Redesigning a nanobody against the sulfur carrier protein ThiS

An isoleucine on the last strand of ThiS, a sulfur carrier protein from Pseudomonadota, lay at the centre of the modelled binding site, near two glutamates and a glycine-rich tail.

Target sequence: MLIYVNGHTRTVPADCSVESLLQELGMAGQRVAVEVNQTVVPRGEHGRTRLEPDDRVEVIRAIGGG

Starting nanobody: QVQLVESGGGSAQPGGSLRLSCAVSGSISSIARMGWFRQAPGKQRELVARIERADDIANYADSVKGRFTISRDNGWNTVYLQSNSLKPEDSAVYYCNVSEVISETDGIEYYWGQGTQVTVSS

Predicted complex (target, then binder):
């Protein structure tokens, strides 16, 4: 399925979670802020949050904390 | 209160140059990303250039690669866009954008400038 990550298109598997996306981006274990469609996805929800076609994901690495 | 003040816009001839500046002031604890977007009449706002503080790496839209250079001051309080080899297609309102990571739980805060007009003669 096609989604947008930081303004760029990306093809991901069906049933891709936010956690799986972060692993594909090489950001597993890093301190990041994640929003899906302008709604925050807290760190504890990454594994249970499933992405849908055309979702808009913003991922930014935190500064100073991590 | 966070304020973004853009400057350096104006008119240019094709092949000319402009240097845009955006100064960030106010109560902002940690800027994580700075960048420039632009919007021409009748078009959607598009990313021009963005720089990530975590690795100091810049990314550019394909339409400006090799012509535009994003940079920042040492304190991450001002972001610049050096716009060379300007084309009429670069005419747009240019917006400064700054992002702050509030936390992994509270997400991202976005700040936008009011925009500065860049006009390249045809």
């Amino acid at each position: 399925m096609l989604i947008y990550v930081n303004g760029h298109t990306r093809t991901v598997p069906a049933d891709c979670s936010v956690e799986s996306l972060l692993q594909e981006l090489g950001m597993a274990g890093q301190r990041v802020a994640v929003e899906v469609n302008q709604t925050v996805v807290p760190r504890g929800e990454h594994g249970r949050t499933r992405l849908e076609p055309d979702d808009r994901v913003e991922v930014i690495r935190a500064i100073g904390g991590g | 209160q966070v304020q973004l003040v853009e400057s350096g816009g104006g008119s240019a001839q094709p092949g000319g140059s402009l240097r845009l500046s955006c100064a960030v002031s106010g109560s902002i604890s940690s800027i994580a990303r700075m960048g420039w977007f632009r919007q021409a009449p009748g078009k959607q706002r598009e990313l021009v250039a963005r720089i990530e503080r975590a690795d100091d790496i810049a990314n550019y839209a394909d339409s400006v690669k090799g012509r535009f250079t994003i940079s920042r001051d040492n304190g991450w309080n001002t972001v610049y866009l050096q716009s060379n080899s300007l084309k009429p297609e670069d005419s747009a309102v240019y917006y400064c954008n700054v992002s702050e990571v509030i936390s992994e739980t509270d997400g991202i805060e976005y700040y936008w400038g009011q925009g500065t007009q860049v006009t390249v003669s045809s």

All structures and effects on binding were computed, not measured. Residues are numbered sequentially along each chain, not by an antibody scheme.

Initially, the binder's Arg33, Val101 and Ile108 surrounded that isoleucine, Ile60. Each candidate was built on the baseline, the best design so far, and compared with it.

1. Glu52 to Thr in CDR2 was combined with Glu100 to Thr and Ser103 to Asp in CDR3. Glu52 had grazed target Ile60 and Ser103 target Ala33, while Glu100 had no regular partner. The predicted effect was negative. No reliable binding arrangement emerged, so contacts could not explain why.

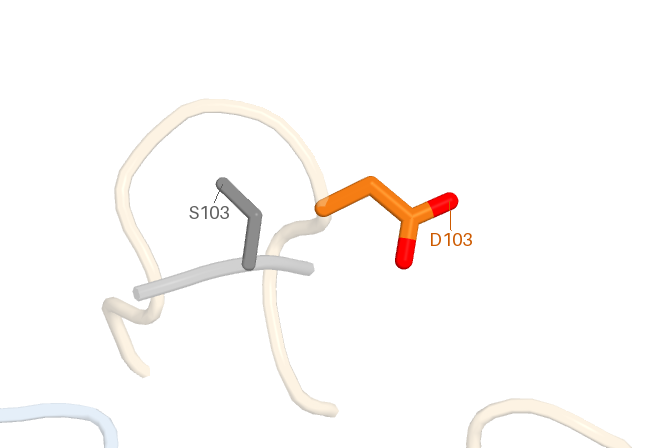
Ser103 to Asp on the baseline pose, with the old side chain gray and the new one orange; target residues, blue elsewhere, are too distant to appear. Each close-up shows one of several predicted models, with close polar atoms joined by dashes; the description keeps to bonds found in a majority of the models.

2. Glu52 to His, Ser103 to Val and Glu104 to Arg came next. The first two had only brushed ThiS, but Glu104 had touched target Arg31, hydrogen-bonded to the Val32 backbone and formed a salt bridge with Arg43. Predicted affinity was much higher, and this became the baseline. The nanobody shifted: His52 met target Asn6 and Ile60 and hydrogen-bonded to Glu58, Arg104 bonded through its backbone to target Arg43, and Val103 made only light contact. Binder Arg33 gained a salt bridge to target Glu35, although two hydrogen bonds elsewhere were lost. Removing negative charge near the target's glutamates may have helped, but no substitution was tested alone.

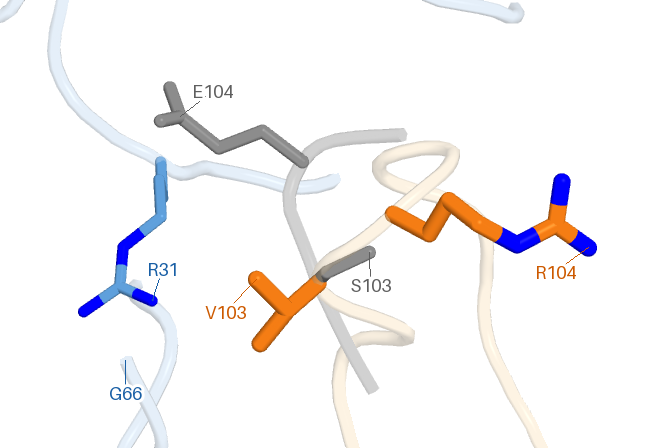
Glu104 to Arg and Ser103 to Val, with the two binders overlaid, near target Arg31 and Gly66.

3. Ser29 to Tyr accompanied Val101 to Met. Ser29, in CDR1, had skimmed the target's tail, and Val101 had rested on target Ala33, Ile60 and Ala62. The pair was predicted to weaken binding. Tyr29 found no lasting partner, while Met101 reached more residues, but binder His52 lost its packing against target Ile60. The longer methionine may have disturbed an already snug fit.

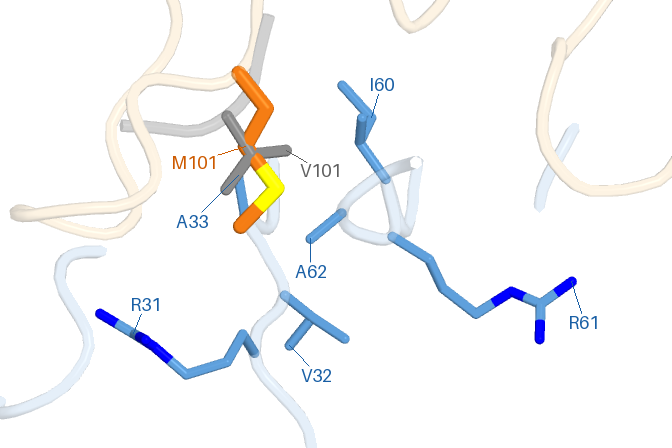
Val101 to Met among target Arg31 to Ala33 and Ile60 to Ala62.

4. Asp55 to Pro was paired with Ile108 to Pro. Asp55 had no consistent contact, whereas Ile108 had nestled against target Ala33, Glu35, Val40 and Ile60. These substitutions were predicted to destabilize the complex greatly. The binder could not be placed reliably; proline may have distorted either loop or sacrificed the isoleucine's packing.

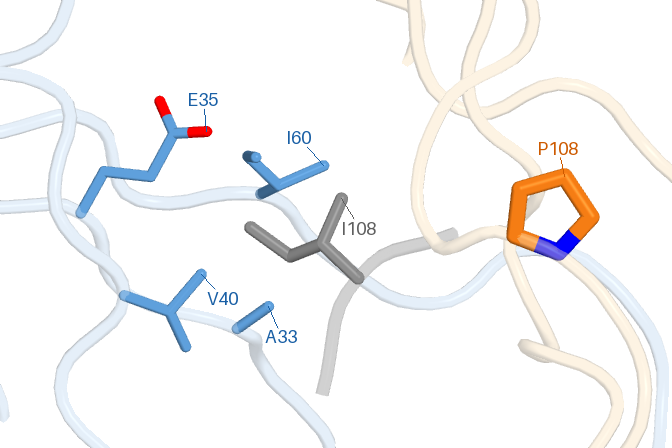
Ile108 to Pro on the baseline pose, with target Ala33, Glu35, Val40 and Ile60.

5. Ser29 to His and Ser30 to Trp enlarged two residues that had lightly touched the target's tail around Ile63. The candidate was expected to be a weaker binder. His29 reached target Gly65, and Trp30 lay against Ile63 and Gly64, bonding to the Ile63 backbone. However, binder Arg53 and Asp106 lost packing on target Ile63 and Arg43, respectively, perhaps outweighing those gains.

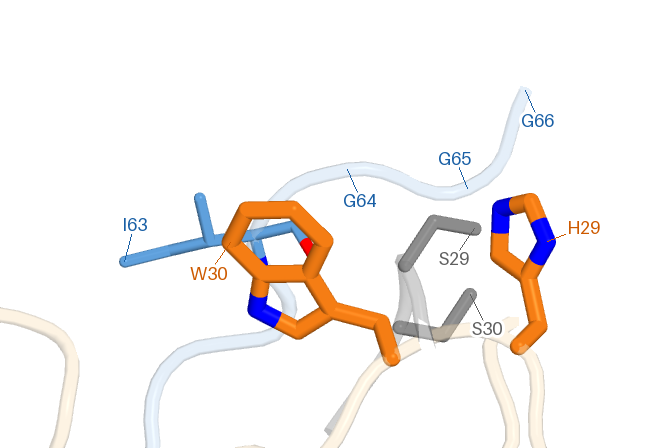
Ser30 to Trp and Ser29 to His beside target Ile63 to Gly66.

6. Ser30 to Glu and Val101 to Asp replaced a serine grazing target Ile63 and the valine covering target Ala33, Ile60 and Ala62. Predicted affinity was far lower, and no dependable pose was found. Burying a carboxylate on that nonpolar patch was a plausible cause, though Glu30 may have contributed.

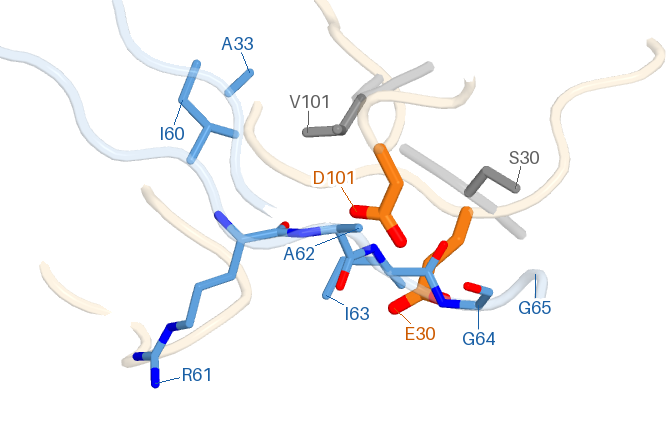
Val101 to Asp and Ser30 to Glu on the baseline pose, with target Ala33 and Ile60 to Gly65.

7. Ser30 to Thr and Ile57 to Trp altered residues in faint contact with target Ile63 and His8, respectively. They were predicted to strengthen binding, and both were kept. Thr30 remained peripheral, but Trp57 spread over target Asn6, Gly7 and Glu58 and hydrogen-bonded to the Asn6 backbone, as binder Asn59 had previously done. The indole, a broad ring with a hydrogen-bond donor, probably suited this loop.

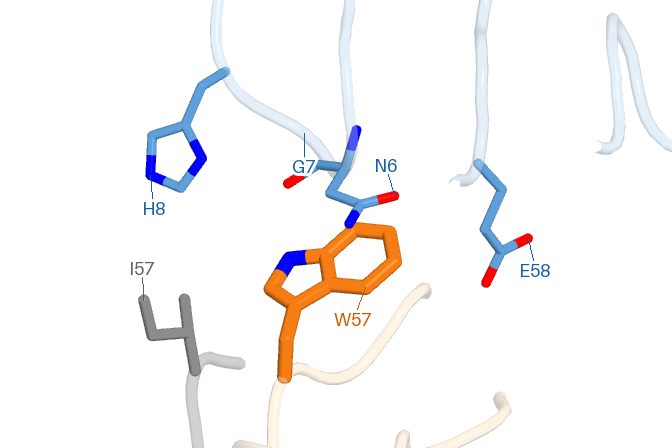
Ile57 to Trp with target Asn6, Gly7, His8 and Glu58.

8. Arg53 to Tyr changed a CDR2 residue that had leaned on target Ile63. The predicted effect was strongly negative. Tyr53 kept that contact, and binder Tyr110 lost its packing against target Val40. These small differences did not explain so large an effect.

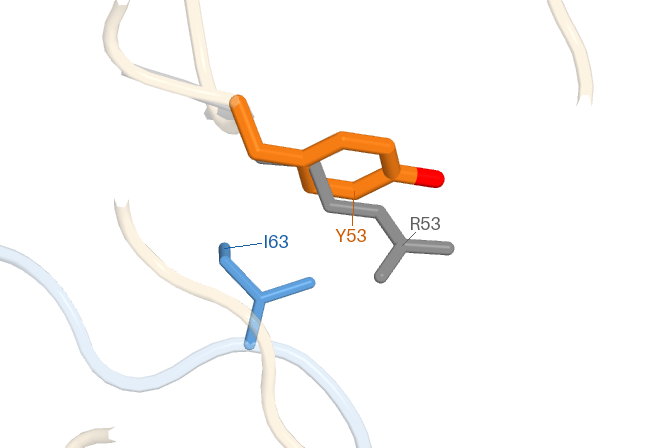
Arg53 to Tyr beside target Ile63.

9. Asp106 to Gly removed a CDR3 side chain that had pressed against target Val32 and formed a salt bridge with Arg43. The substitution was predicted to stabilize the complex and entered the baseline. Gly106 made only glancing contacts, but the backbone of binder Val103 gained a hydrogen bond to target Arg43. Glycine's small size and flexibility may have let the loop settle, repaying the lost salt bridge.

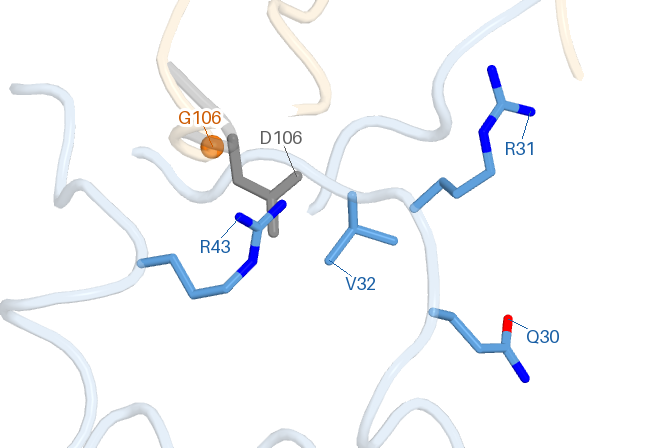
Asp106 to Gly with target Gln30, Arg31, Val32 and Arg43.

10. Trp57 to Phe came with Gly106 to Ser. Trp57 had covered target Asn6, Gly7 and Glu58, while Gly106 had skirted the target surface around Val32 and Arg43. Predicted affinity was lower. Ser106 bonded to the target's Val32 backbone and touched Arg43, but Phe57 lost the Asn6 hydrogen bond and Glu58 contact. Either the smaller ring, which lacks a donor, or the loss of glycine could have been responsible.

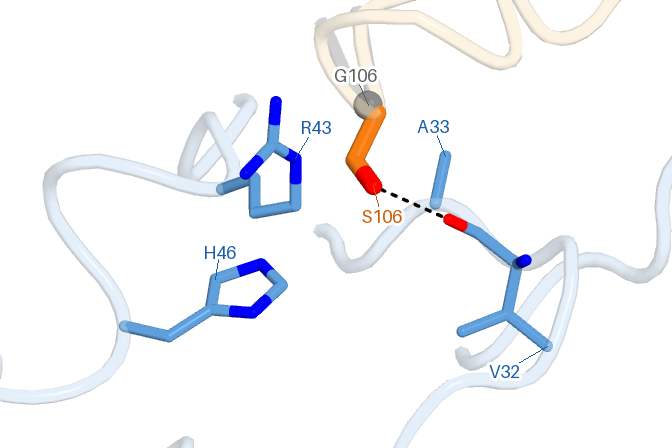
Gly106 to Ser with target Val32, Ala33, Arg43 and His46.

11. Ala32 to Tyr enlarged a CDR1 residue just within reach of target Ile60, Arg61 and Ile63. It was predicted to weaken binding sharply. Tyr32 packed along target Ile60 to Ile63 and bonded to the Ile63 backbone, but binder Trp57 and Arg104 lost their hydrogen bonds to ThiS. The ring may have wedged the partners out of alignment.

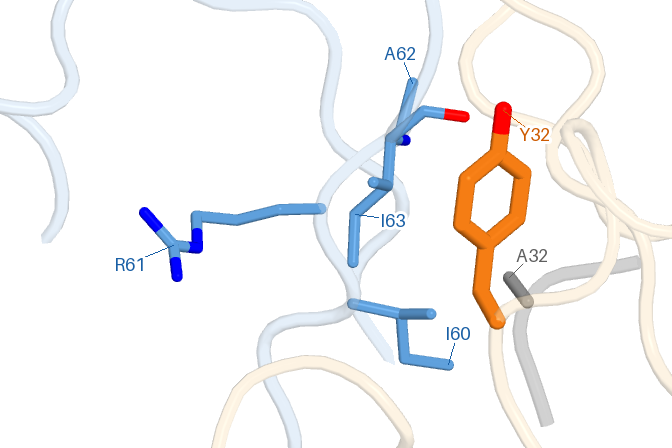
Ala32 to Tyr alongside target Ile60 to Ile63.

12. Val103 to Leu was tried with Gly106 to Phe. Val103 had rested on target Arg31 and bonded through its backbone to Arg43, which Gly106 had brushed. The predicted effect was negative. Phe106 contacted target Arg31, Val32 and Arg43, while Leu103 kept its packing but lost the hydrogen bond. Extra bulk may have displaced the loop.

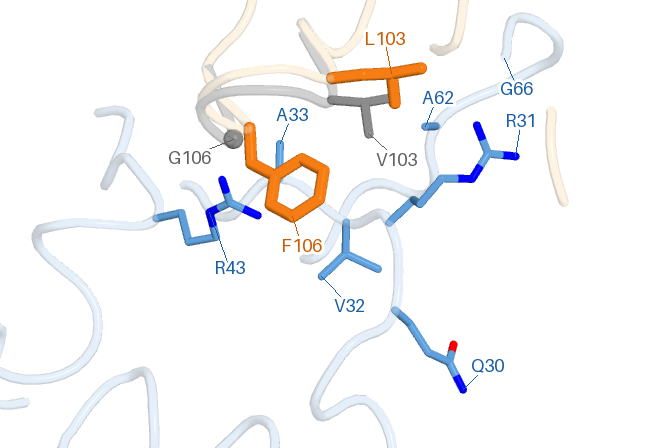
Gly106 to Phe and Val103 to Leu near target Arg31, Val32 and Arg43.

13. Asn59 to Ile and Gly107 to Trp replaced residues in marginal contact, the first with target Glu58 and the second with target Ala33 and Val40. The pair was predicted to destabilize the complex. Ile59 met target Asn6 and Glu58, and Trp107 met target Val40 and Pro42. Meanwhile, binder Trp57 moved from target Asn6 and Gly7 to His8, possibly a poor exchange.

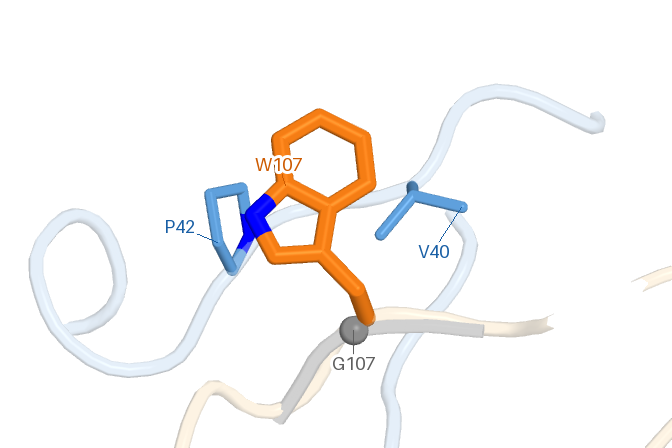
Gly107 to Trp beside target Val40 and Pro42.

14. Ala54 to Leu, Asn59 to Asp and Thr105 to Ser were made together. Ala54 had sat against target Arg61, Asn59 had grazed target Glu58, and Thr105 had shared a backbone-to-backbone hydrogen bond with target Arg43. This was expected to be a much weaker binder. With no trustworthy pose, crowding at Arg61 and repulsion from Glu58 remained guesses.

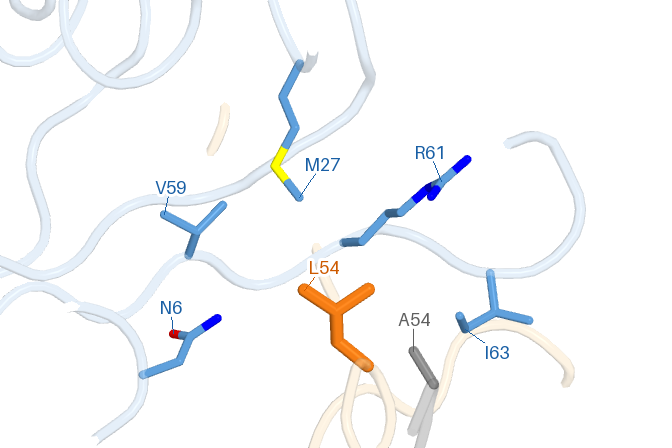
Ala54 to Leu near target Val59, Arg61 and Ile63.

15. Trp57 to Ile and Val103 to Ser restored two starting residues. Trp57 had engaged target Asn6, Gly7 and Glu58, and Val103 target Arg31 and Arg43. Predicted affinity was much lower. Ser103 hydrogen-bonded to both arginines, but Ile57 made no persistent contact, suggesting that losing the indole was the greater cost.

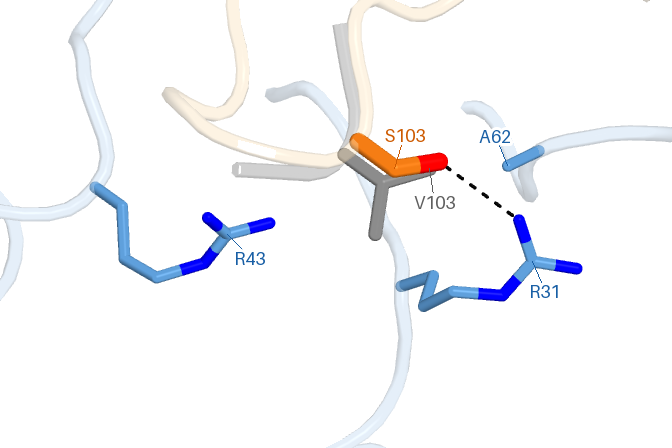
Val103 to Ser with target Arg31, Arg43 and Ala62.

16. Ser29 to Asp joined His52 to Tyr. Ser29 had skimmed the target's tail, while His52 had touched target Ile60 and hydrogen-bonded to Glu58. The combination was predicted to weaken binding. Asp29 stayed peripheral; Tyr52 kept the hydrogen bond but traded Ile60 for target Asn6. Binder Trp57 again slid toward target His8, perhaps crowded by the larger ring.

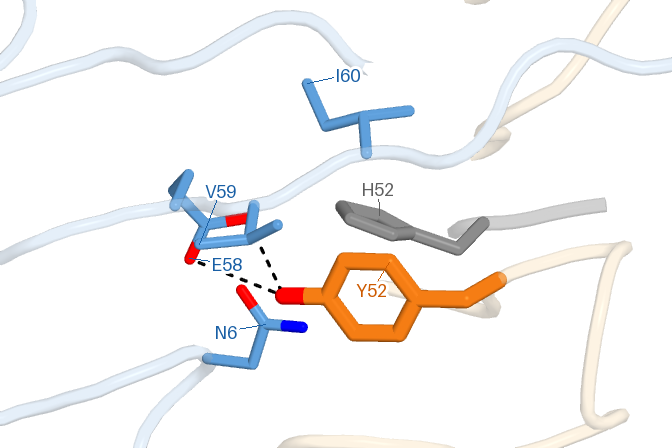
His52 to Tyr with target Asn6, Glu58, Val59 and Ile60.

17. Val101 to Pro changed the residue seated on target Ala33, Ile60 and Ala62. It was predicted to destabilize the complex severely. No convincing pose remained, possibly because proline's constrained backbone could not support the shape of CDR3.

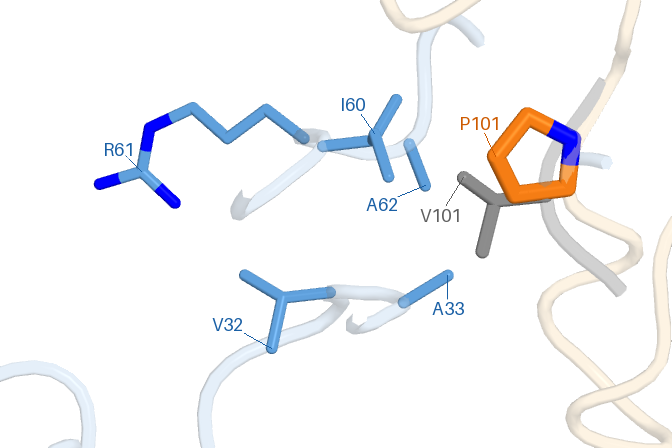
Val101 to Pro on the baseline pose, with target Val32, Ala33 and Ile60 to Ala62.

The best design was candidate 9, with far higher predicted affinity than the start. It carried Ser30 to Thr, Glu52 to His, Ile57 to Trp, Ser103 to Val, Glu104 to Arg and Asp106 to Gly.

Final sequence: QVQLVESGGGSAQPGGSLRLSCAVSGSISTIARMGWFRQAPGKQRELVARIHRADDWANYADSVKGRFTISRDNGWNTVYLQSNSLKPEDSAVYYCNVSEVIVRTGGIEYYWGQGTQVTVSS

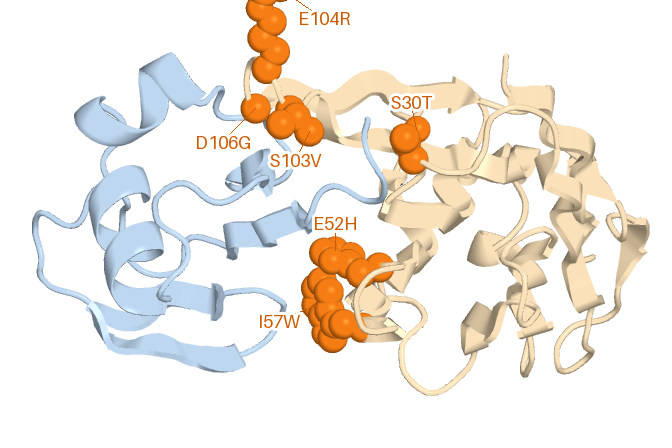
The final complex, with ThiS pale blue, the nanobody pale orange and side chains that differ from the start as orange spheres.

The predictions favored aliphatic side chains, Val101 and Ile108, over the target's nonpolar patch around Ala33 and Ile60. The target's Glu35 and Glu58 were matched by positive charges and hydrogen-bond donors from binder Arg33, Arg50, His52 and Tyr110. The preferred binder also placed Trp57 against the target's Asn6 loop, kept Arg53 beside target Ile63, and had glycine at 106, with the backbone of residues 103 to 105 bonding to target Arg43.

The predictions disfavored proline at binder position 101 and tyrosine at 32 or 53. Combined substitutions also argued, less directly, against charge at 101, proline at 108, smaller residues at 57, and added bulk at 29, 106 or 107. New contacts often failed to raise predicted affinity when they displaced existing ones.